Scientist: A lysine on one of the target's strands meets two serines and an aspartate from our starting antibody Fv. The target is a winged helix-turn-helix domain-containing protein from Spirosoma.

Target: MNASLKQITPSIVCLAATTLILAEGATSSLIVKQYLRNRGYLAYQSEISKWLLTVALQQGWAINDNGMFKVYYFPTLQTLPQ

Starting design: VH: EVKLEESGGGLVQAGGSMKLSCVASGFTFRNSFMNWVRQSPEKGLEWVAEILSKSDGYATHYAESVKGRFSISRDDSRSTVYLQMNNLRAEDTGIYYCTRVSGLGGYKFDYWGQGTSVTVSS VL: DIVLTQSPASLAVSPGQRATISCRPSESVDDDGLYFMNWFQQKPGQPPKLLIYAASKLHSGVPARFTGSGSGTDFSLNIHPMEEDDIAMYFCQQTFSISYTFGGGTKLEIK

The two are predicted to dock like this:
Amino acid sequence: MNASLKQITPSIVCLAATTLILAEGATSSLIVKQYLRNRGYLAYQSEISKWLLTVALQQGWAINDNGMFKVYYFPTLQTLPQ
Amino acid sequence: EVKLEESGGGLVQAGGSMKLSCVASGFTFRNSFMNWVRQSPEKGLEWVAEILSKSDGYATHYAESVKGRFSISRDDSRSTVYLQMNNLRAEDTGIYYCTRVSGLGGYKFDYWGQGTSVTVSS
Amino acid sequence: DIVLTQSPASLAVSPGQRATISCRPSESVDDDGLYFMNWFQQKPGQPPKLLIYAASKLHSGVPARFTGSGSGTDFSLNIHPMEEDDIAMYFCQQTFSISYTFGGGTKLEIK
Repeated sequence: MNASLKQITPSIVCLAATTLILAEGATSSLIVKQYLRNRGYLAYQSEISKWLLTVALQQGWAINDNGMFKVYYFPTLQTLPQ
Repeated sequence: EVKLEESGGGLVQAGGSMKLSCVASGFTFRNSFMNWVRQSPEKGLEWVAEILSKSDGYATHYAESVKGRFSISRDDSRSTVYLQMNNLRAEDTGIYYCTRVSGLGGYKFDYWGQGTSVTVSS
Repeated sequence: DIVLTQSPASLAVSPGQRATISCRPSESVDDDGLYFMNWFQQKPGQPPKLLIYAASKLHSGVPARFTGSGSGTDFSLNIHPMEEDDIAMYFCQQTFSISYTFGGGTKLEIK
């Protein structure tokens, strides 16, 4: 039943992904999609995948892609003792 | 060095079909999003189609003007993206570029091939 | 579709001076600090080359005399100082929504 579903935006995807990374250490497009669908958003896989890529790159997140899954996480700051 | 090389263009009758290919090298093709963009004097640059990576489910999207007539596909083992064009119209005439979306910075079309020319005669 | 209106259609600039090209989307192409505007340069017989992404970020290998700015429905590309190598067509592109649309182009010439 999609009559009242909210539309996703890049900033909503950014907030959702940030929340999931803070809570779980990492996220994926499938996890973000389910998170948003559970909260009443009309979330399609291709849009989530596109916006997650854009969000990650503009926010400076790290991406690990093993050819089957993309995993998004905050990069570990490599603070050098100097 | 990133390289994209389109082929398969030429002259085709209206209502006909044609398949374009773009062979890629110099990057991890299976992780990239690939796109077709065409250019004509009348309409300028027009995005045509995209296909996402395997890890993103190979999702496809099309411009409204080509939806139902064109099909984008990819073969990661050959580092090749294809554009199957059916029921061609005169307005489909143009130079067809394949282009890559980079994994860095804002969904950017950072490398383009040289283009292949498609002429649809009436 | 989001329509991108570029102005001017043609611009002649003396070497060393500033060239400014405007791109106005029919609706906003940013969202709370996320930007979806790209700029391309195209010389005759060549494919487009990316200059600017995310409205203001310089693509690798592009000279610093190119700057992008703006937000919402008002974006610009600045070239300063103008050089002869910059004679080309320039296009904006939005990637906020499908179809990803391009501006009509601006021809930049030496005055």

Colleague: That lysine is K70. Target residues go unprefixed, H: and L: mark the binder's heavy and light chains, and numbering is sequential along each chain. Every structure and outcome here comes from prediction, with nothing measured at the bench.

Scientist: What does H:S55N+L:Y100K do? H:S55 hydrogen-bonds to D65 and K70 and touches M68 and F69, while L:Y100 rests against K50.

Colleague: Computed binding goes down sharply, and no reliable pose emerges. A lysine facing K50 may be repelled, but either change could be responsible.

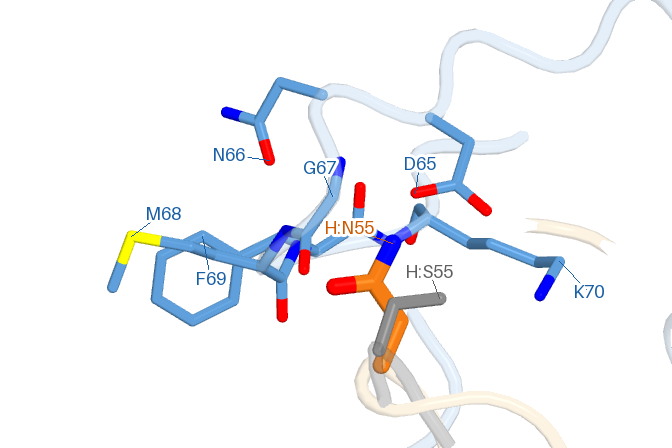
H:S55N laid onto the earlier pose near D65, M68, F69 and K70, with the old side chain gray, the new orange and target residues blue. In every panel, a dashed line is a polar contact in that particular model; only those that persist from model to model count as bonds in the text.

Scientist: And H:Y107M? That CDR-H3 tyrosine also lies against K50.

Colleague: Computed binding holds about level. Methionine only grazes T54 and L:Y100 leaves K50, but H:E50 gains a salt bridge to that lysine, perhaps compensating. We keep the starting design.

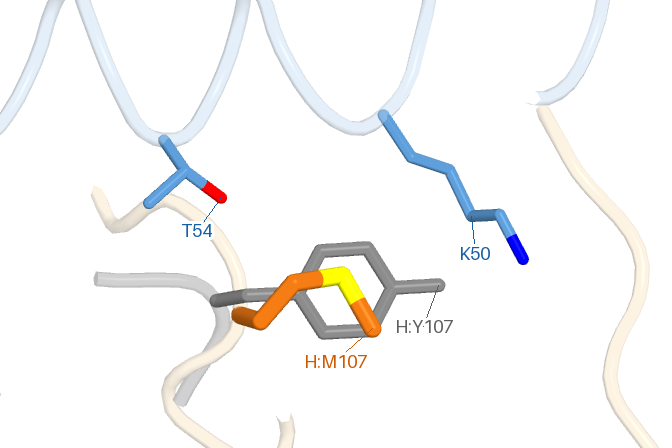
H:Y107M with K50 and T54.

Scientist: Take H:R30H+H:D56Q. H:R30 skims G67, while H:D56 hydrogen-bonds to S49 and forms a salt bridge with K70.

Colleague: There is a steep drop in computed binding, and the placement becomes uncertain. Glutamine cannot supply the charge for that bridge, a plausible cause, though two residues change.

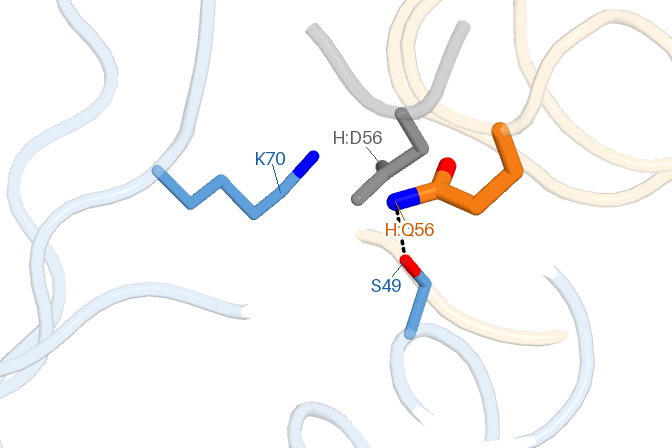
H:D56Q with S49 and K70.

Scientist: What about H:S55V+H:D56Y, replacing two of K70's polar partners in CDR-H2?

Colleague: Computed binding goes far down, without a dependable pose. Valine's side chain cannot hydrogen-bond and tyrosine is bulky and uncharged, so K70 may be poorly accommodated.

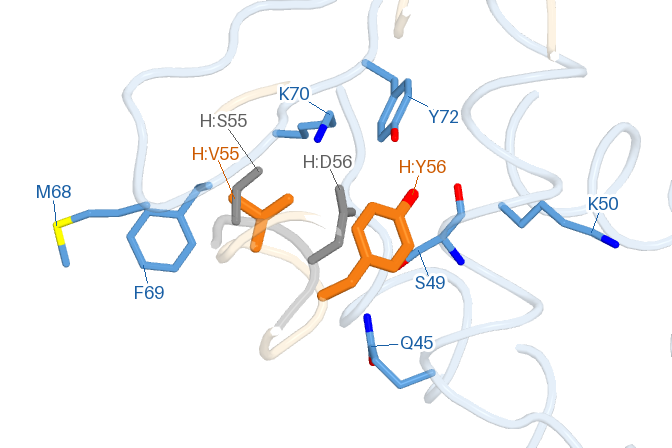
H:S55V+H:D56Y laid onto the earlier pose near S49, F69 and K70.

Scientist: Suppose we make only H:D56S, at the aspartate between S49 and K70.

Colleague: That alone sends computed binding steeply down and leaves the pose unresolved. Serine is small and can hydrogen-bond, so the aspartate's charge or reach probably matters.

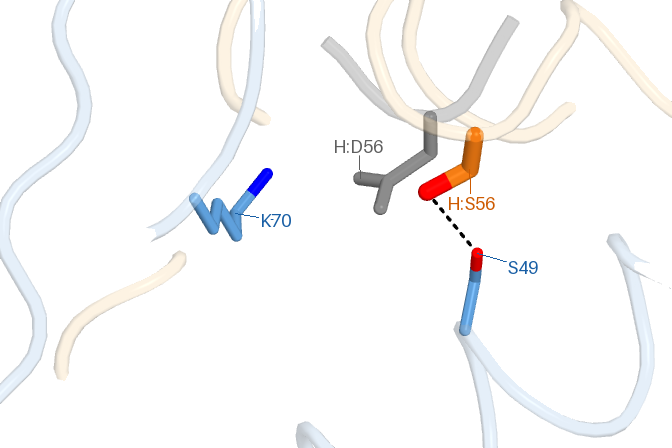
H:D56S with S49 and K70.

Scientist: In CDR-L3, L:T95 brushes K50 and L:F96 sits against P10. How does L:T95V+L:F96E fare?

Colleague: Computed binding falls a long way, with no trustworthy pose. Trading a ring for a charge beside nonpolar proline may be costly, though the valine could contribute.

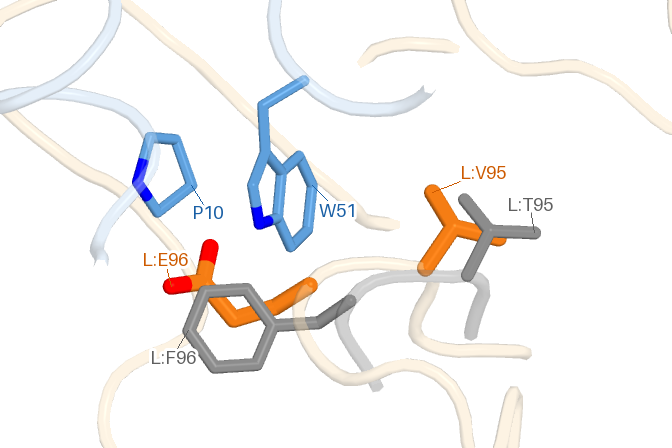
L:T95V+L:F96E with P10 and W51.

Scientist: H:Y58 has no consistent target contact. What happens with H:Y58S?

Colleague: Computed binding is essentially unchanged. Serine makes no steady contact either, which likely explains it, although K50 trades L:Y100 for H:F33 and H:E50. The starting design remains the running best.

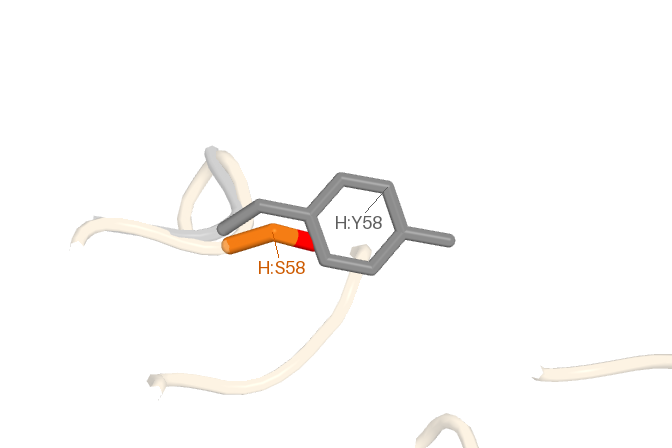
H:Y58S, with no target residue close enough to draw.

Scientist: Consider H:G105D+L:F96Y. The glycine just reaches L57, and the phenylalanine covers P10.

Colleague: Computed binding goes up, making this the running best. Tyrosine keeps the ring against P10 and the aspartate only grazes L57. Such similar contacts don't explain the gain or tell us which change earns it.

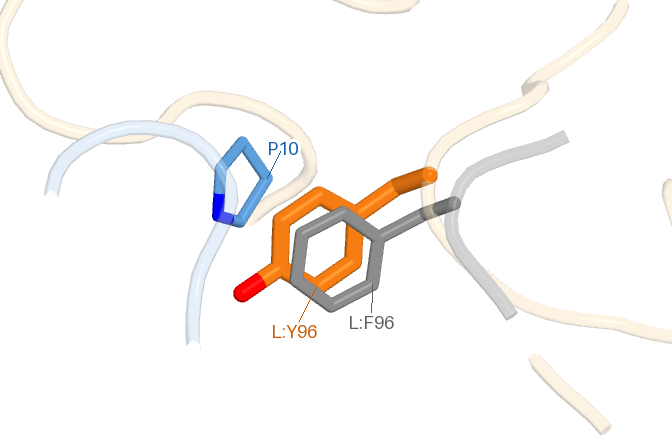
L:F96Y with P10.

Scientist: On that background, H:Y107 contacts K50, L53 and T54, and L:F36 contacts P10 and T54. What about H:Y107M+L:F36M?

Colleague: Down goes computed binding, by a wide margin, and no pose is convincing. H:Y107M was tolerated earlier, so I suspect the loss of L:F36's flat ring, or of both rings together, though the background differs too.

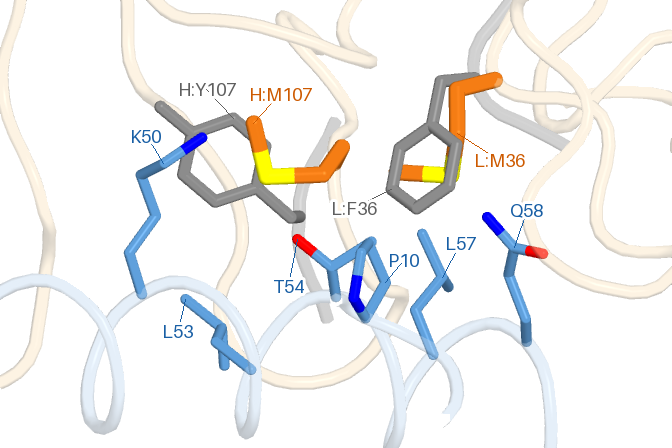
H:Y107M+L:F36M laid onto the earlier pose near P10, K50, L53 and T54.

Scientist: And H:S55D+H:K108P? The serine still bonds to D65 and K70, and the lysine leans on L57.

Colleague: Computed binding goes up greatly, and both changes join the running best. H:D55 touches F69, hydrogen-bonds to K70's backbone and forms a salt bridge with its side chain. H:R30 and H:N31 gain polar bonds to D65, while H:Y107 leaves K50, L53 and T54. Proline keeps the L57 contact and may stiffen CDR-H3. Charge pairing and rigidity could both help, but neither is isolated.

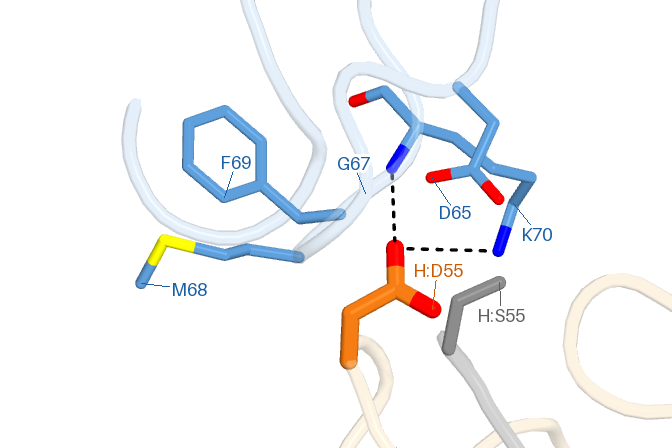
H:S55D with D65, F69 and K70.

Scientist: L:T95 now lacks any steady target contact. What does L:T95N do?

Colleague: It takes computed binding up, so we carry it forward. Asparagine barely reaches T54, and L:Y53 gains contact with L57, while H:L104 leaves N64 and D65 and L:Y100 loses a hydrogen bond to K50. The benefit may be indirect, since these contacts offer no clear explanation.

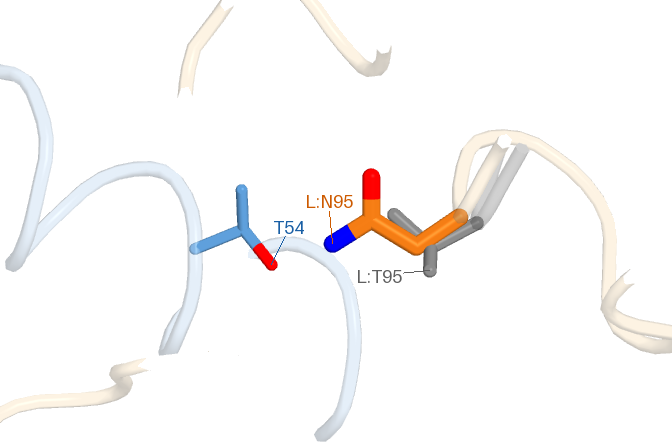
L:T95N with T54.

Scientist: How about L:D31S+L:I98E? L:D31 hydrogen-bonds to T9 and S11 beside P10. L:I98 touches S46 and E47, and its backbone bonds to K50.

Colleague: Computed binding hardly moves, and the running best stays. Serine keeps P10 and S11, L:D32 adds a bond to S11, and glutamate retains the backbone bond, which may suffice. H:D56 loses its K70 salt bridge, so that bridge alone may not explain the aspartate's value.

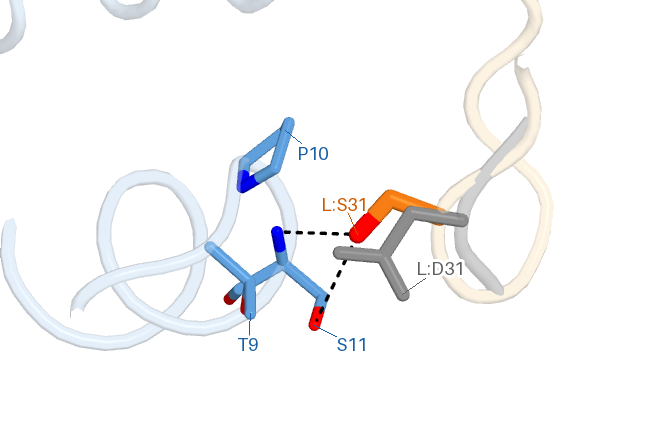
L:D31S with T9, P10 and S11.

Scientist: Then H:F33Q+H:D56N? H:F33 lies across S49, K50 and L53, and H:D56 bonds to S29, S49 and K70.

Colleague: The pair drives computed binding far down, leaving no credible pose. Asparagine keeps aspartate's shape without its charge, so the result fits the earlier losses there, but removing H:F33's ring could also hurt.

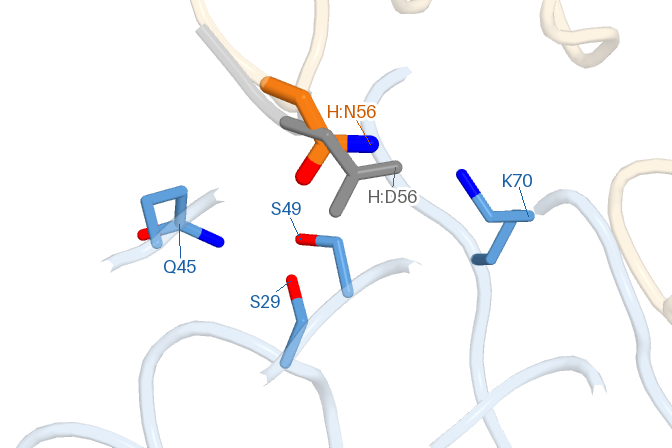
H:D56N laid onto the earlier pose near S29, S49 and K70.

Scientist: What of H:G103Y+L:Y96V? H:G103 skims L53, I63 and K70. L:Y96 rests on P10 and W51, with a backbone bond to W51.

Colleague: Computed binding goes down heavily. The new tyrosine meets I63 and K70, while valine keeps the backbone bond but loses the ring's packing. That loss, or crowding at H:103, may be responsible.

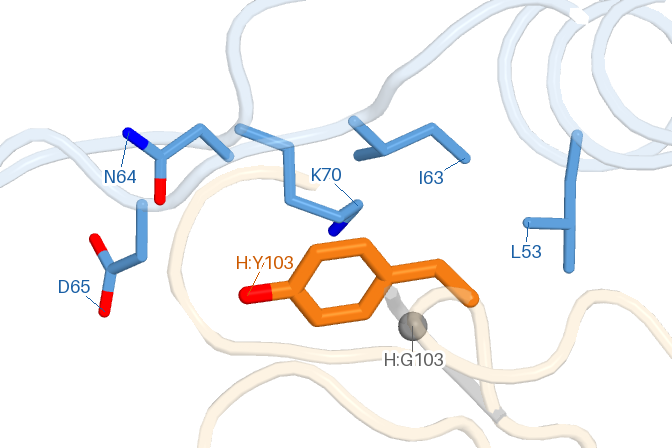
H:G103Y with L53, I63 and K70.

Scientist: And L:Y53L+L:Y96V, changing the framework tyrosine against L57 along with the one on P10 and W51?

Colleague: Again computed binding falls sharply. Leucine still contacts L57, but valine scarcely reaches W51, the pose shifts, and H:R30 and H:N31 lose D65. The shared L:Y96V suggests valine is too small here, though it never appears alone.

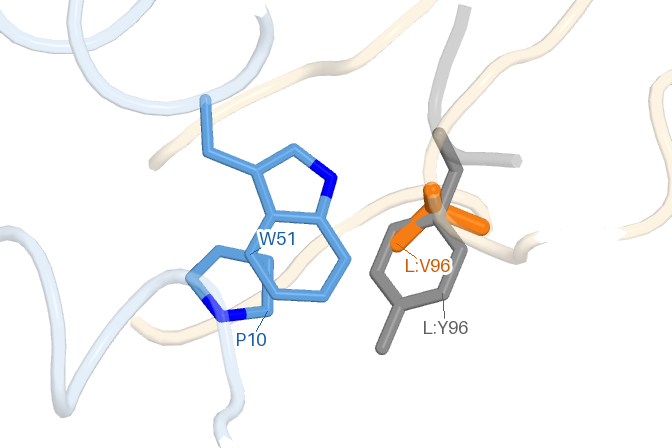
L:Y96V with P10 and W51.

Scientist: Take H:D55I+L:G33H. H:D55 engages F69 and K70, and L:G33 brushes Q58.

Colleague: Computed binding stays about the same, so neither is adopted. Isoleucine settles against the target's L30 and F69, and histidine only brushes Q58. K70 loses bonds to H:55 and H:S53 but gains the backbones of H:N31 and H:G103. Those bonds and the nonpolar packing may offset the lost charge.

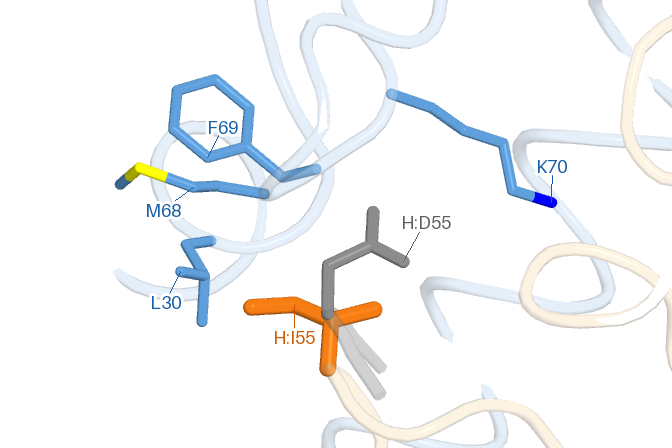
H:D55I with the target's L30, F69 and K70.

Scientist: What about H:D105E+L:I98Q? The aspartate grazes L57 and I63, while the isoleucine meets S46, E47 and K50.

Colleague: No real change in computed binding, and the running best stands. Glutamate still grazes L57, and glutamine touches E47 and hydrogen-bonds to K50. K70 loses its bonds to H:S53 and H:D55 but gains H:N31's backbone, so the exchanges may balance.

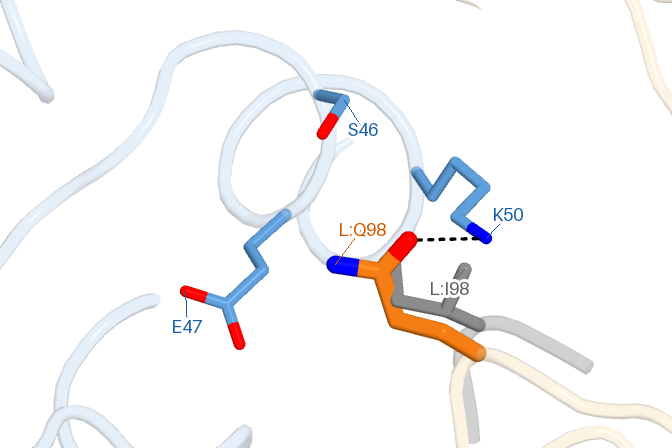
L:I98Q with S46, E47 and K50.

Scientist: And L:Y53F, at the tyrosine against L57?

Colleague: Computed binding remains level. Phenylalanine makes the same contact, suggesting the hydroxyl is dispensable. The change isn't kept.

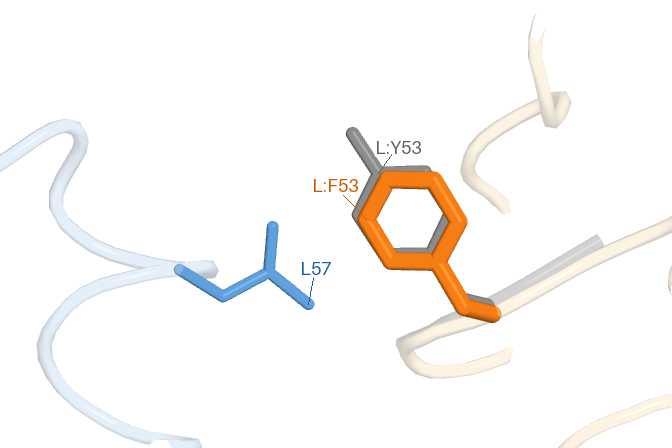
L:Y53F with L57.

Scientist: Which design comes out best overall?

Colleague: The one carrying H:S55D+H:G105D+H:K108P+L:T95N+L:F96Y. Its computed binding is far above the start's, with a confidently predicted interface.

Final design: VH: EVKLEESGGGLVQAGGSMKLSCVASGFTFRNSFMNWVRQSPEKGLEWVAEILSKDDGYATHYAESVKGRFSISRDDSRSTVYLQMNNLRAEDTGIYYCTRVSGLDGYPFDYWGQGTSVTVSS VL: DIVLTQSPASLAVSPGQRATISCRPSESVDDDGLYFMNWFQQKPGQPPKLLIYAASKLHSGVPARFTGSGSGTDFSLNIHPMEEDDIAMYFCQQNYSISYTFGGGTKLEIK

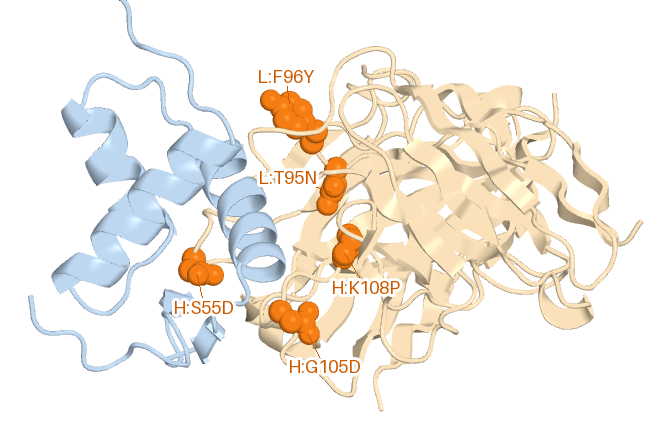
The final complex, target pale blue and binder pale orange, with side chains that differ from the start as orange spheres.

Scientist: So what does this target want from a binder?

Colleague: The predictions favor acidic and polar partners around K70, above all aspartate at H:56, which also bonds to S29 and S49. H:55 is more flexible: aspartate arrives with H:P108 in the largest gain, yet isoleucine holds level in its pairing. H:R30 and H:N31 supply a positive charge and a hydrogen bond for D65, and H:E50 a negative charge for K50.

Along the helices, they favor aromatic rings: L:Y96 and L:F36 over P10 and W51, H:F33 across K50 and L53, and tyrosine or phenylalanine at L:53 against L57. Asparagine is preferred to threonine at L:95, while H:58, L:31 and L:98 tolerate the polar changes tried.

They argue most clearly against replacing H:D56 with a neutral residue. Less certainly, because these changes come in pairs, avoid valine or glutamate at L:96, losing the rings at H:33 or L:36, bulk at H:103, and lysine at L:100 facing K50.